The target is an SCP2 domain-containing protein from Candidatus Bathyarchaeota.

Target sequence: MAFQERFESGVARFNKKVRESREILEVLEEYDGRSITLKVTDDTVYVFKIGREGLSLEVSPANPLEDMYLETSSQVLRRMLDEKKLNPTDLLLGKIKWRNISLKEVSIVKRLLEA

Starting nanobody, numbered sequentially along the chain: QVQLVESGGGLVQAGGSLRLSCAVSGRISSDNIDGWFRQAPGKEREFVATIIDILGSTLYADSVKGRFTISRDTAKNMVFLQMNSLKIEDTALYYCAVADPSYGGNMTKPEEYDYWGQGTQVTVSS

Predicted complex (target, then binder):
């Protein structure tokens, strides 16, 4: 679970900000019950569940549910997290694959990662 | 129903320029991925360029990088390919393509695109 501790810290940080922003709370209400499955091809699967009060993380679930889906390698993921940058070339070359996520939602994630 | 119509092809001398246009009808969103491909006689269709306009992202085949520019006019629902410094080996039938997926992969692959135009011929003479 190469990213578990890093994701747990990120989720905790995000959930703290939720209490401070009505805008974030409105987005969470819109996505309540949705999930983001992140498959790291040479590591494990991480599932981020969206609720009205924030995100929760499940690592290596026995029966991962596929809703919003992202797939990448640990090398690409580590670079993205270290640099806080979603490289659109990685999307276009298939280094980051996605399903059931709109390109507008991808652009929002990109802006949040890079802020 | 999505339809794509290319225009702007023709005969041009080596070193010259052409601008290809692709009129896209039936599309209701700018959330698509647009591409240009080409096919020379006896060869497989090959990737030229792709753009995700909402992300401001482009990718080019190595053989055209620095010479070709893909762009999009979302208000007019048009995709363009500006081709400069044309070479004889650029001679081909040029196709525009659109992917309207809730998923994405390697956009240099023709099978990733859902809709295709009929093509416009570009012939580069010495």
């Amino acid at each position: 679970m190469a990213f578990q501790e890093r994701f747990e810290s990120g989720v905790a940080r995000f959930n703290k900000k939720v209490r401070e922003s009505r805008e974030i709370l409105e987005v969470l209400e819109e996505y309540d019950g949705r999930s983001i499955t992140l498959k790291v091809t040479d590591d494990t699967v991480y599932v981020f569940k969206i609720g009205r009060e924030g995100l929760s993380l499940e690592v290596s679930p026995a029966n991962p549910l596929e809703d919003m889906y992202l797939e990448t390698s640990s090398q690409v993921l580590r670079r993205m997290l270290d640099e806080k940058k979603l490289n659109p070339t990685d999307l276009l070359l298939g280094k980051i694959k996605w399903r059931n996520i709109s390109l507008k939602e991808v652009s929002i994630v990109k802006r949040l990662l890079e802020a | 129903q999505v339809q794509l119509v290319e225009s702007g092809g023709g005969l041009v001398q080596a070193g010259g320029s052409l601008r290809l246009s692709c009129a896209v009808s039936g599309r209701i969103s700018s959330d698509n991925i647009d591409g240009w491909f080409r096919q020379a006689p006896g060869k497989e269709r090959e990737f030229v360029a792709t753009i995700i306009d909402i992300l401001g992202s482009t990718l080019y085949a190595d053989s055209v990088k620095g010479r070709f520019t893909i762009s999009r006019d979302t208000a007019k629902n048009m995709v363009f390919l500006q081709m400069n410094s044309l070479k004889i080996e650029d001679t081909a039938l040029y196709y525009c393509a659109v992917a309207d997926p809730s998923y994405g992969g390697n956009m240099t692959k023709p099978e990733e695109y859902d809709y295709w135009g009929q093509g416009t011929q570009v012939t580069v003479s010495s």

All structures here are computer models, and the effects on binding are predicted from them rather than measured.

## Round 1: S102N + N106L

Both mutations fall in the binder's CDR3, where Ser102 shares a backbone hydrogen bond with target Asn100 and Asn106 rests against target Leu93. Predicted binding is essentially unchanged, so the starting design remains the template, the best design so far.

Each new residue keeps its predecessor's contact, and leucine at 106 shows no evident advantage beside a target leucine. Small shifts elsewhere, including hydrogen bonds from binder Asp31 and Ser57 to the target backbone, bring no net benefit.

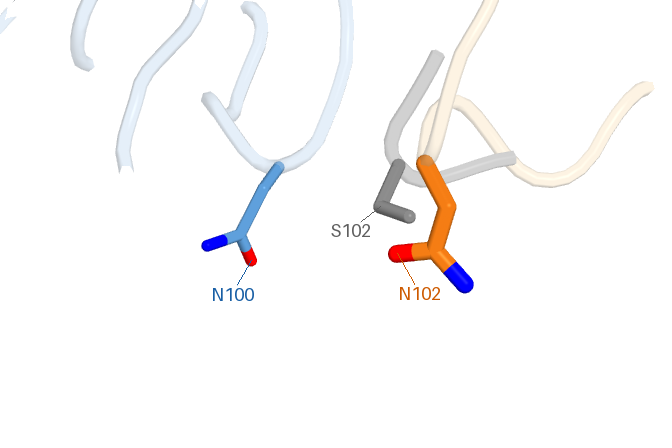
S102N beside target Asn100, with the old side chain gray, the new one orange and the target residue blue. These views use one predicted model apiece and draw its polar contacts as dashes; the text counts only contacts that most of the models share.

## Round 2: S102N

Here binder Ser102, the backbone partner of target Asn100, is mutated alone. The variant scores level with the template and is set aside. Asn102 makes the same bond, which involves only main-chain atoms and so probably cares little which of these side chains is attached.

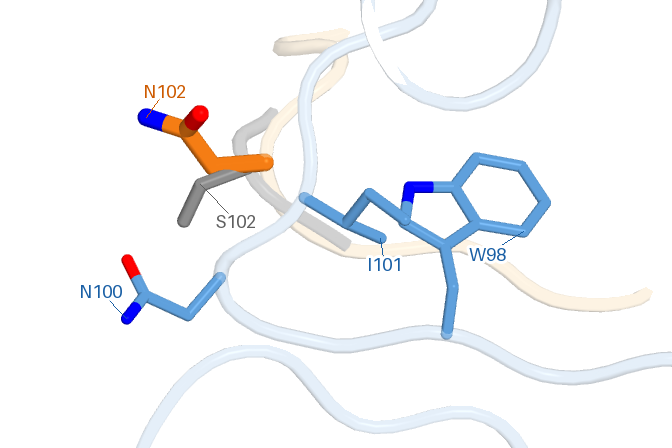
S102N with target Trp98, Asn100 and Ile101.

## Round 3: G104N

Gly104 in CDR3 meets target Trp98 through a hydrogen bond between their backbones. With asparagine there, predicted affinity increases, and G104N enters the template.

Asn104 lies against Lys97 and Trp98 on the target's strand and, in this model, bonds to the backbone of target Leu91 instead. The likely benefit is that a side chain now covers surface glycine could not reach, while its amide can engage exposed main-chain groups.

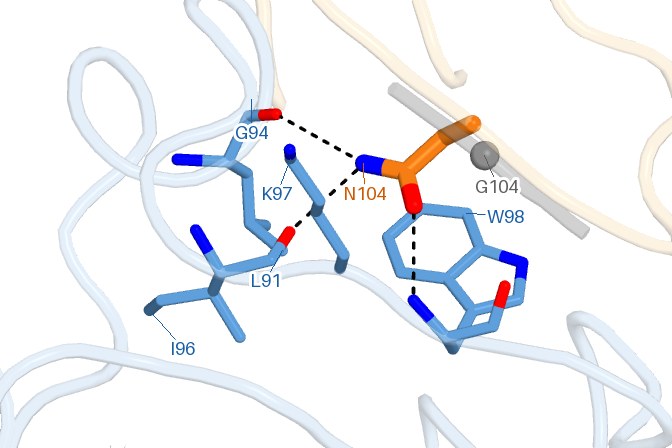
G104N among target Leu91, Lys97 and Trp98.

## Round 4: N32R + S57G

Asn32 in CDR1 only grazes target Leu103, while Ser57 in CDR2 sits against target Pro88. The pair gives a predicted gain, and both mutations are carried forward.

Arg32 stays peripheral, and Gly57 just brushes target Pro88 and Leu92. The added contacts come from other binder residues: Leu55 reaches target Pro88, and Ile33 settles against target Leu92 and Trp98. Removing the serine side chain may let these hydrophobic groups seat more closely, though neither mutation is tested alone.

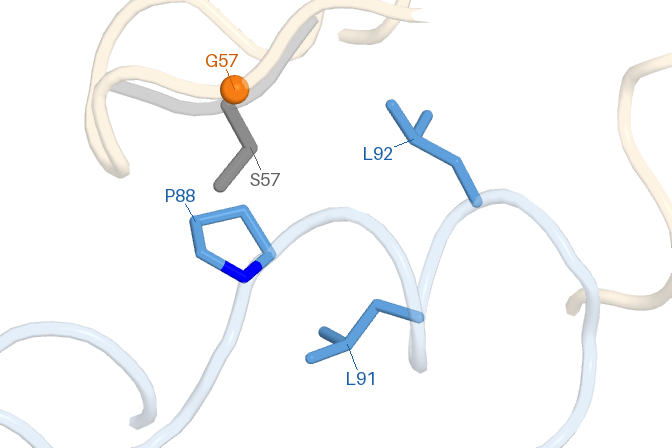
S57G near target Pro88, Leu91 and Leu92.

## Round 5: G56L + P101I + Y103Q + G105W

Binder Pro101 lies against target Trp98 and Leu103, and its backbone hydrogen-bonds to the tryptophan. The others touch the target lightly: Gly56 at Pro88, Tyr103 along Lys97 to Arg99, and Gly105 along Leu91 to Gly94. This combination is a poorer predicted binder and is dropped.

Trp105 meets target Lys97 and bonds to the Gly94 backbone, and Gln103 reaches target Arg99. However, Ile101 keeps only a faint contact with target Trp98, and binder Asn104 loses the bond it makes to that residue's backbone in the current template. A looser hold around the tryptophan plausibly outweighs the additions.

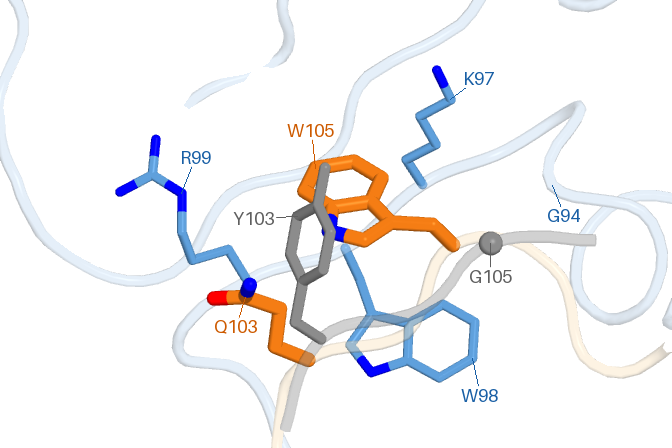
G105W + Y103Q with target Gly94, Lys97, Trp98 and Arg99.

## Round 6: L55M + T58G + G105P + N106L

In CDR2, Leu55 nestles among target Pro88, Val106 and Ser107, and Thr58 skims target Thr89 and Leu92. In CDR3, Gly105 passes close to target Leu91 through Gly94, and Asn106 contacts target Leu93. The result is a large predicted loss, so the template stands.

The nanobody cannot be placed reliably, leaving no new contacts to interpret. N106L was tolerated in round 1, which shifts suspicion toward the others. Proline, for instance, may forbid a backbone shape that Gly105 allows.

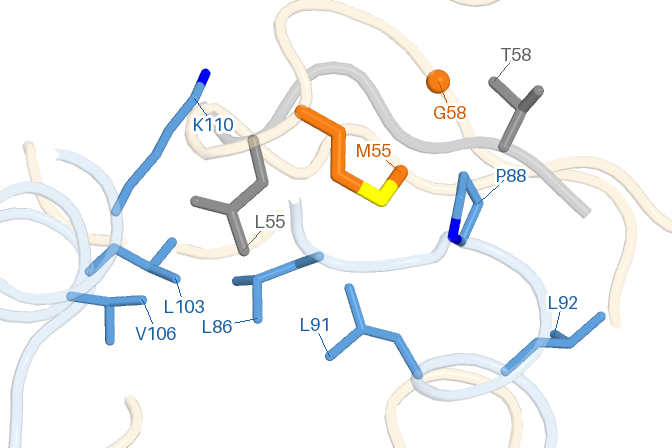
L55M + T58G with target Pro88, Leu91, Leu92 and Val106.

## Round 7: D31F + T50I + L55W + Y103V

Binder Thr50 contacts target Leu92, and Leu55 occupies its site by target Pro88, Val106 and Ser107. Binder Asp31 and Tyr103 are marginal, the former near target Leu103 and Lys104, the latter near Lys97 to Arg99. The variant scores far below the template and is discarded.

Phe31 now leans on target Leu103 and Lys104, Ile50 keeps Leu92, and Trp55 extends to target Leu91 and Lys110, while Val103 hardly reaches the target. Meanwhile binder Ile33 and Pro101 come off target Trp98, and binder Ile54 off Lys104. The extra bulk may be prying the established interface apart.

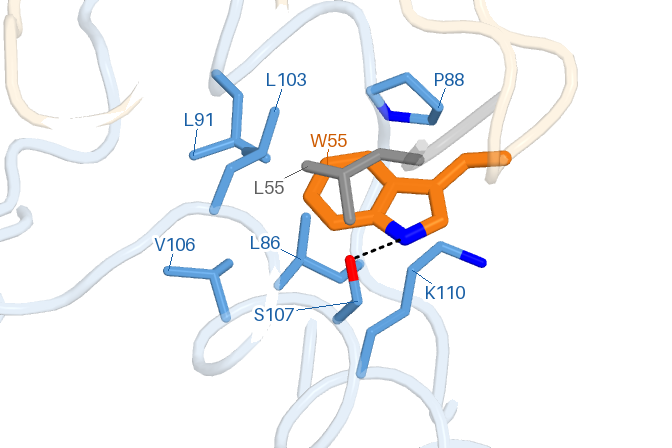
L55W among target Pro88, Leu91, Val106 and Lys110.

## Round 8: I52Y + I54L + L55R + G57A

All four mutations are in CDR2. Ile52 contacts target Leu92 and Leu103, Ile54 contacts target Leu103 and Lys104, and Leu55 contacts target Pro88, Val106 and Ser107, with Gly57 skirting Pro88 and Leu92. Predicted affinity decreases sharply, and none is kept.

No dependable bound arrangement emerges. A bulky tyrosine and a charged arginine would seem ill suited to this largely aliphatic patch, but the individual effects cannot be separated.

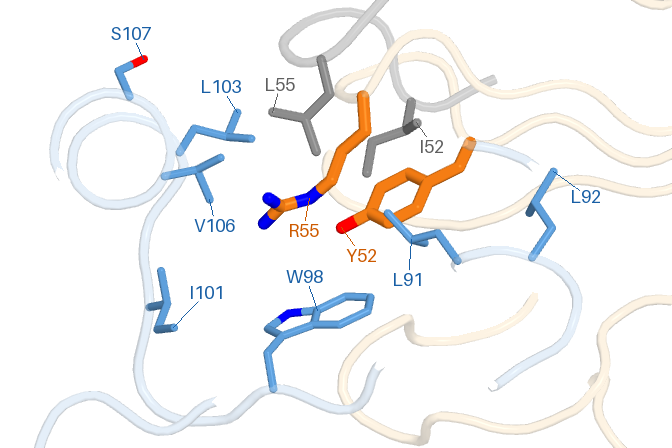
L55R + I52Y with target Leu91, Leu92, Leu103 and Val106.

## Round 9: P101F + S102W

Binder Pro101 spans target Trp98 and Leu103, while Ser102 by now only brushes target Trp98 to Asn100. With aromatic residues at both positions, predicted binding is reduced, and the template is retained.

Phe101 still touches Trp98 but gives up the hydrogen bond and the contact with target Leu103, and binder Ile33 also parts from Trp98. Trp102 remains as marginal as serine, so the large rings appear to disturb the fit without adding useful contact.

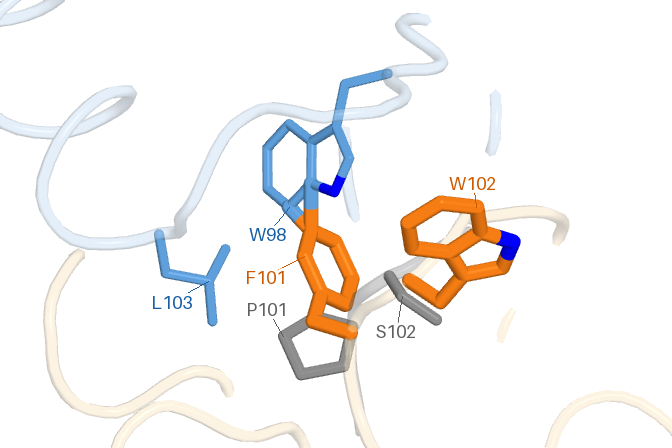
S102W + P101F beside target Trp98 and Leu103.

## Round 10: P101V + N104R

Binder Pro101 and Asn104 both lie against target Trp98 and hydrogen-bond to it, with the proline also reaching target Leu103. There is no clear predicted gain or loss, and the pair is not adopted.

Val101 preserves the packing with Trp98 and Leu103, unlike the isoleucine and phenylalanine seen earlier. Arg104 stays against Trp98, and binder Ile52 picks up target Leu91. The hydrogen bonds to Trp98 disappear at no net cost, suggesting that covering the tryptophan matters more.

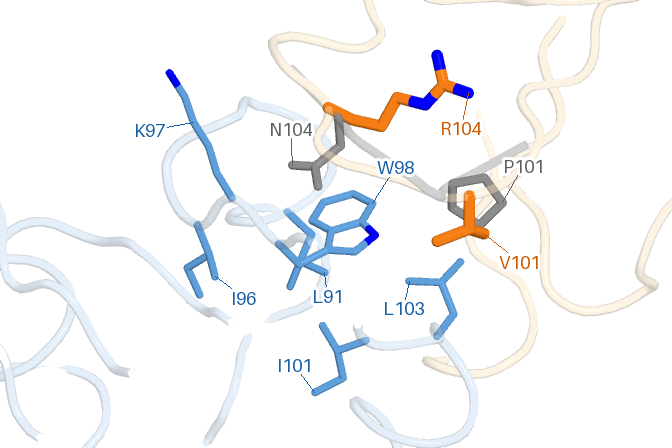
N104R + P101V with target Leu91, Lys97, Trp98 and Leu103.

## Round 11: G57S + N104G + N106L + M107P

Two mutations restore starting residues, at binder Gly57 near target Pro88 and at Asn104 on target Trp98. The others replace Asn106, on target Leu93, and Met107, which holds target Leu92 through both packing and a backbone hydrogen bond. This is a much poorer predicted binder and goes no further.

The model offers no trustworthy placement. Besides reversing parts of the earlier gains, the variant puts proline at 107, where the missing amide hydrogen and rigid ring could disrupt backbone pairing with Leu92.

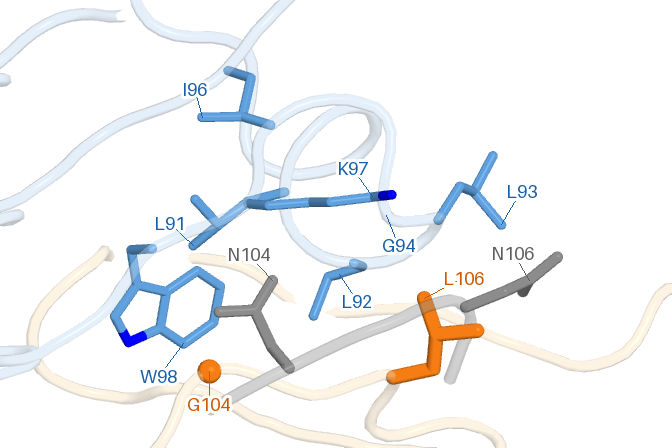
N104G + N106L with target Leu93, Gly94, Lys97 and Trp98.

## Round 12: G56A + G57I

These adjacent CDR2 glycines make only glancing contact, both with target Pro88 and Gly57 also with target Leu92. Giving them side chains produces a predicted loss, so the glycines stay.

Ala56 finds no stable partner, whereas Ile57 contacts target Pro88, Leu92 and Lys110. Yet binder Ile33 and Leu55 lose exactly the contacts they gained in round 4. Taken together, serine, glycine and isoleucine suggest that a side chain at 57 acts as a spacer, holding other binder residues off the target.

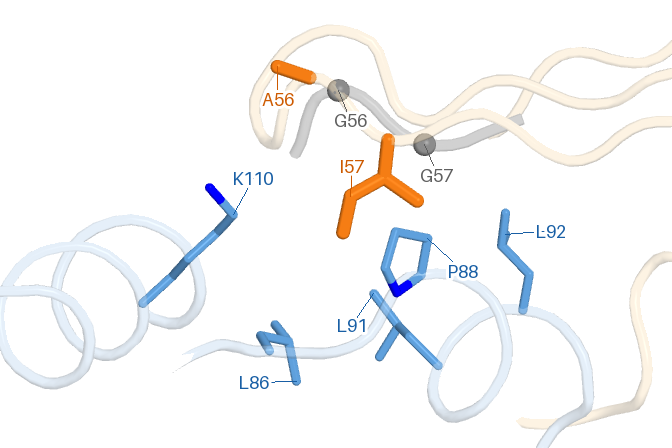
G57I + G56A near target Pro88, Leu92 and Lys110.

## Round 13: M107F

Binder Met107 rests on target Leu92 and pairs with its backbone. Phenylalanine leaves predicted binding about where it was, and the template keeps methionine.

Phe107 preserves those interactions and reaches target Trp98, while binder Ile54 adds target Ser107. There is apparently room for a ring, although the extra contacts do not translate into a predicted gain.

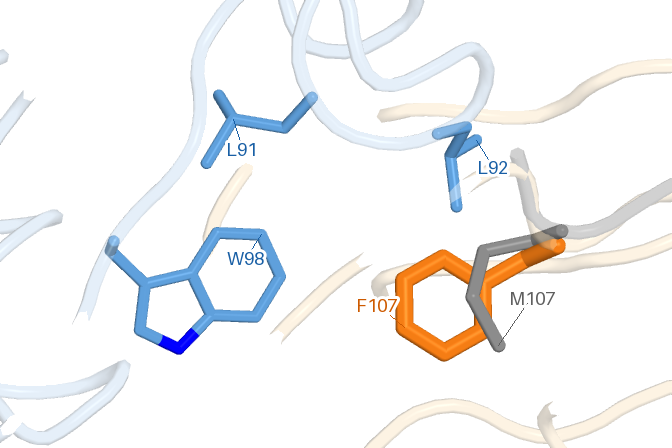
M107F with target Leu91, Leu92 and Trp98.

## Round 14: S102D

Binder Ser102 sits at the rim, in slight contact with target Trp98, Arg99 and Asn100. The aspartate variant scores about the same as the template and is not retained.

Asp102 is equally peripheral, with no salt bridge to target Arg99, though binder Tyr103 now leans on target Lys97. A charge that probably stays solvated has little to offer.

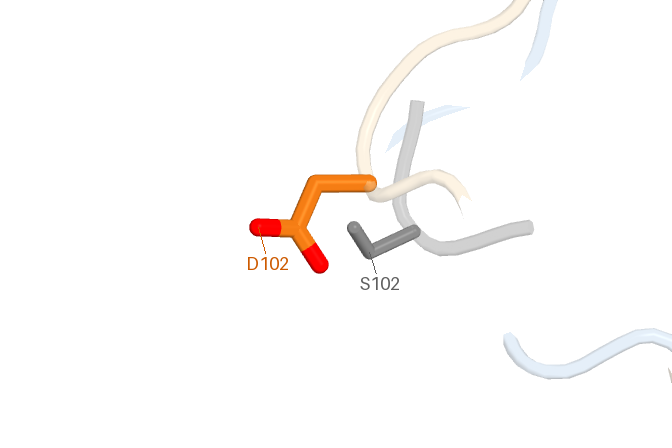
S102D, with no target residue close enough to be drawn.

## Round 15: Y103R + M107F + K109Y + E112A

Within CDR3, Tyr103 skims target Lys97 to Arg99 and Met107 holds target Leu92, while Lys109 and Glu112 have no persistent target contact. Predicted binding is improved, and all four mutations join the template.

Phe107 again bridges target Leu92 and Trp98. Binder Gly105 gains a backbone bond with target Gly94 and Ile52 reaches target Leu91, though Pro101 loses its packing against Trp98. Arg103 only grazes the tryptophan, and Tyr109 and Ala112 remain off the interface. Since M107F alone was neutral, the other mutations seem to contribute, perhaps through loop shape, but their own contacts do not explain how.

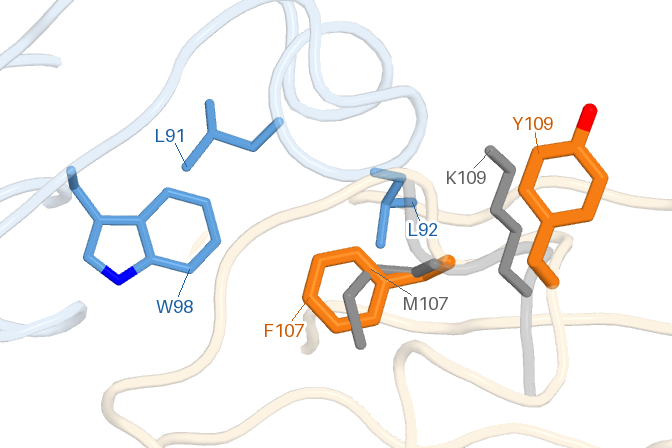
M107F + K109Y with target Leu91, Leu92 and Trp98.

## Round 16: D31M + R32W + I54R + T58W

Binder Ile54 lies against target Leu103 and Lys104, with Asp31 and Arg32 at the edge of that patch. Binder Thr58 lightly touches target Thr89 and Leu92. Predicted binding is greatly reduced, and the template stays as it is.

Arg54 keeps Leu103 but loses Lys104, and the three new hydrophobic side chains make little or no contact. Binder Leu55 comes off target Leu91, while Leu59 gains target Thr89. Placing a positive charge near the target lysine is a plausible cause, though it is not isolated.

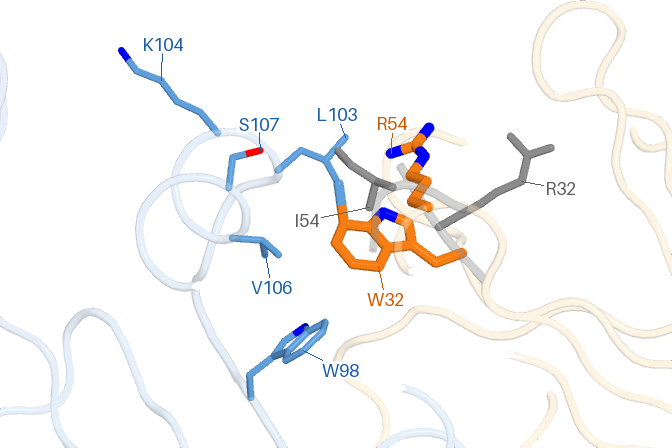
I54R + R32W with target Trp98, Leu103, Lys104 and Ser107.

## Round 17: G105P + N106D

Binder Gly105 pairs with the backbone of target Gly94, and Asn106 sits on target Leu93. A large predicted loss follows, and both mutations are rejected.

Asp106 keeps the Leu93 contact, but Pro105 loses the backbone bond. Binder Ile33 and Ile52 slip from target Trp98 and Leu91 respectively, although Pro101 gains target Leu103. Proline probably distorts the turn, consistent with round 6, and a charge beside leucine may add to the cost.

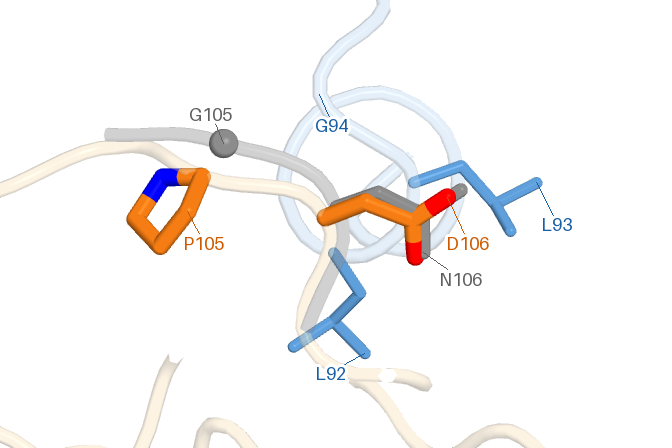
G105P + N106D beside target Leu92, Leu93 and Gly94.

## The resulting design

The best design is the template from round 15, carrying N32R + S57G + Y103R + G104N + M107F + K109Y + E112A. It is a far better predicted binder than the starting nanobody, and its interface is modelled with confidence.

Final sequence: QVQLVESGGGLVQAGGSLRLSCAVSGRISSDRIDGWFRQAPGKEREFVATIIDILGGTLYADSVKGRFTISRDTAKNMVFLQMNSLKIEDTALYYCAVADPSRNGNFTYPEAYDYWGQGTQVTVSS

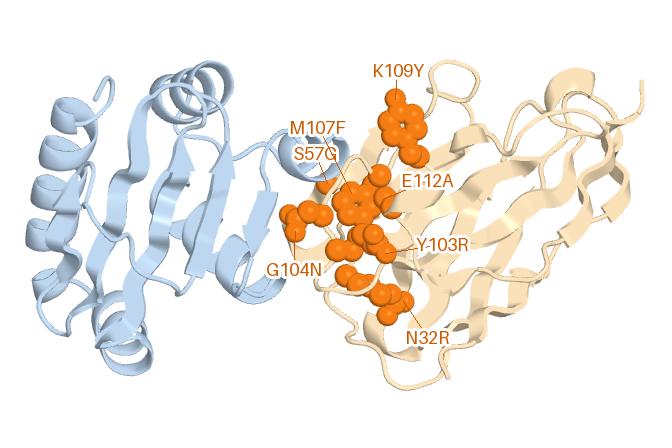
The final complex, with the target pale blue, the binder pale orange and the side chains that differ from the start as orange spheres.

## What this target wants

The predictions favor a close hydrophobic fit over target Pro88, Leu91, Leu92, Leu93, Trp98, Leu103 and Val106. Medium-sized aliphatic side chains at binder Ile33, Ile52, Ile54, Leu55 and Leu59 supply much of it, helped by Thr50, and glycine at 57 appears to let them approach.

In CDR3, they favor a side chain such as asparagine at 104 to cover target Trp98, glycine at 105 beside target Gly94, and an uncharged residue at 106 on target Leu93. Position 107 suits phenylalanine or methionine, with its backbone paired to target Leu92, while 102 accepts several small polar residues.

The changes to avoid, all inferred from combined mutations, are large aromatics or arginine in the aliphatic core of CDR2, side chains at 56 and 57, bulky rings at 101 and 102, and proline at 105 or 107. In these models, a bulky residue's new contacts seldom pay when other binder residues lose their seating.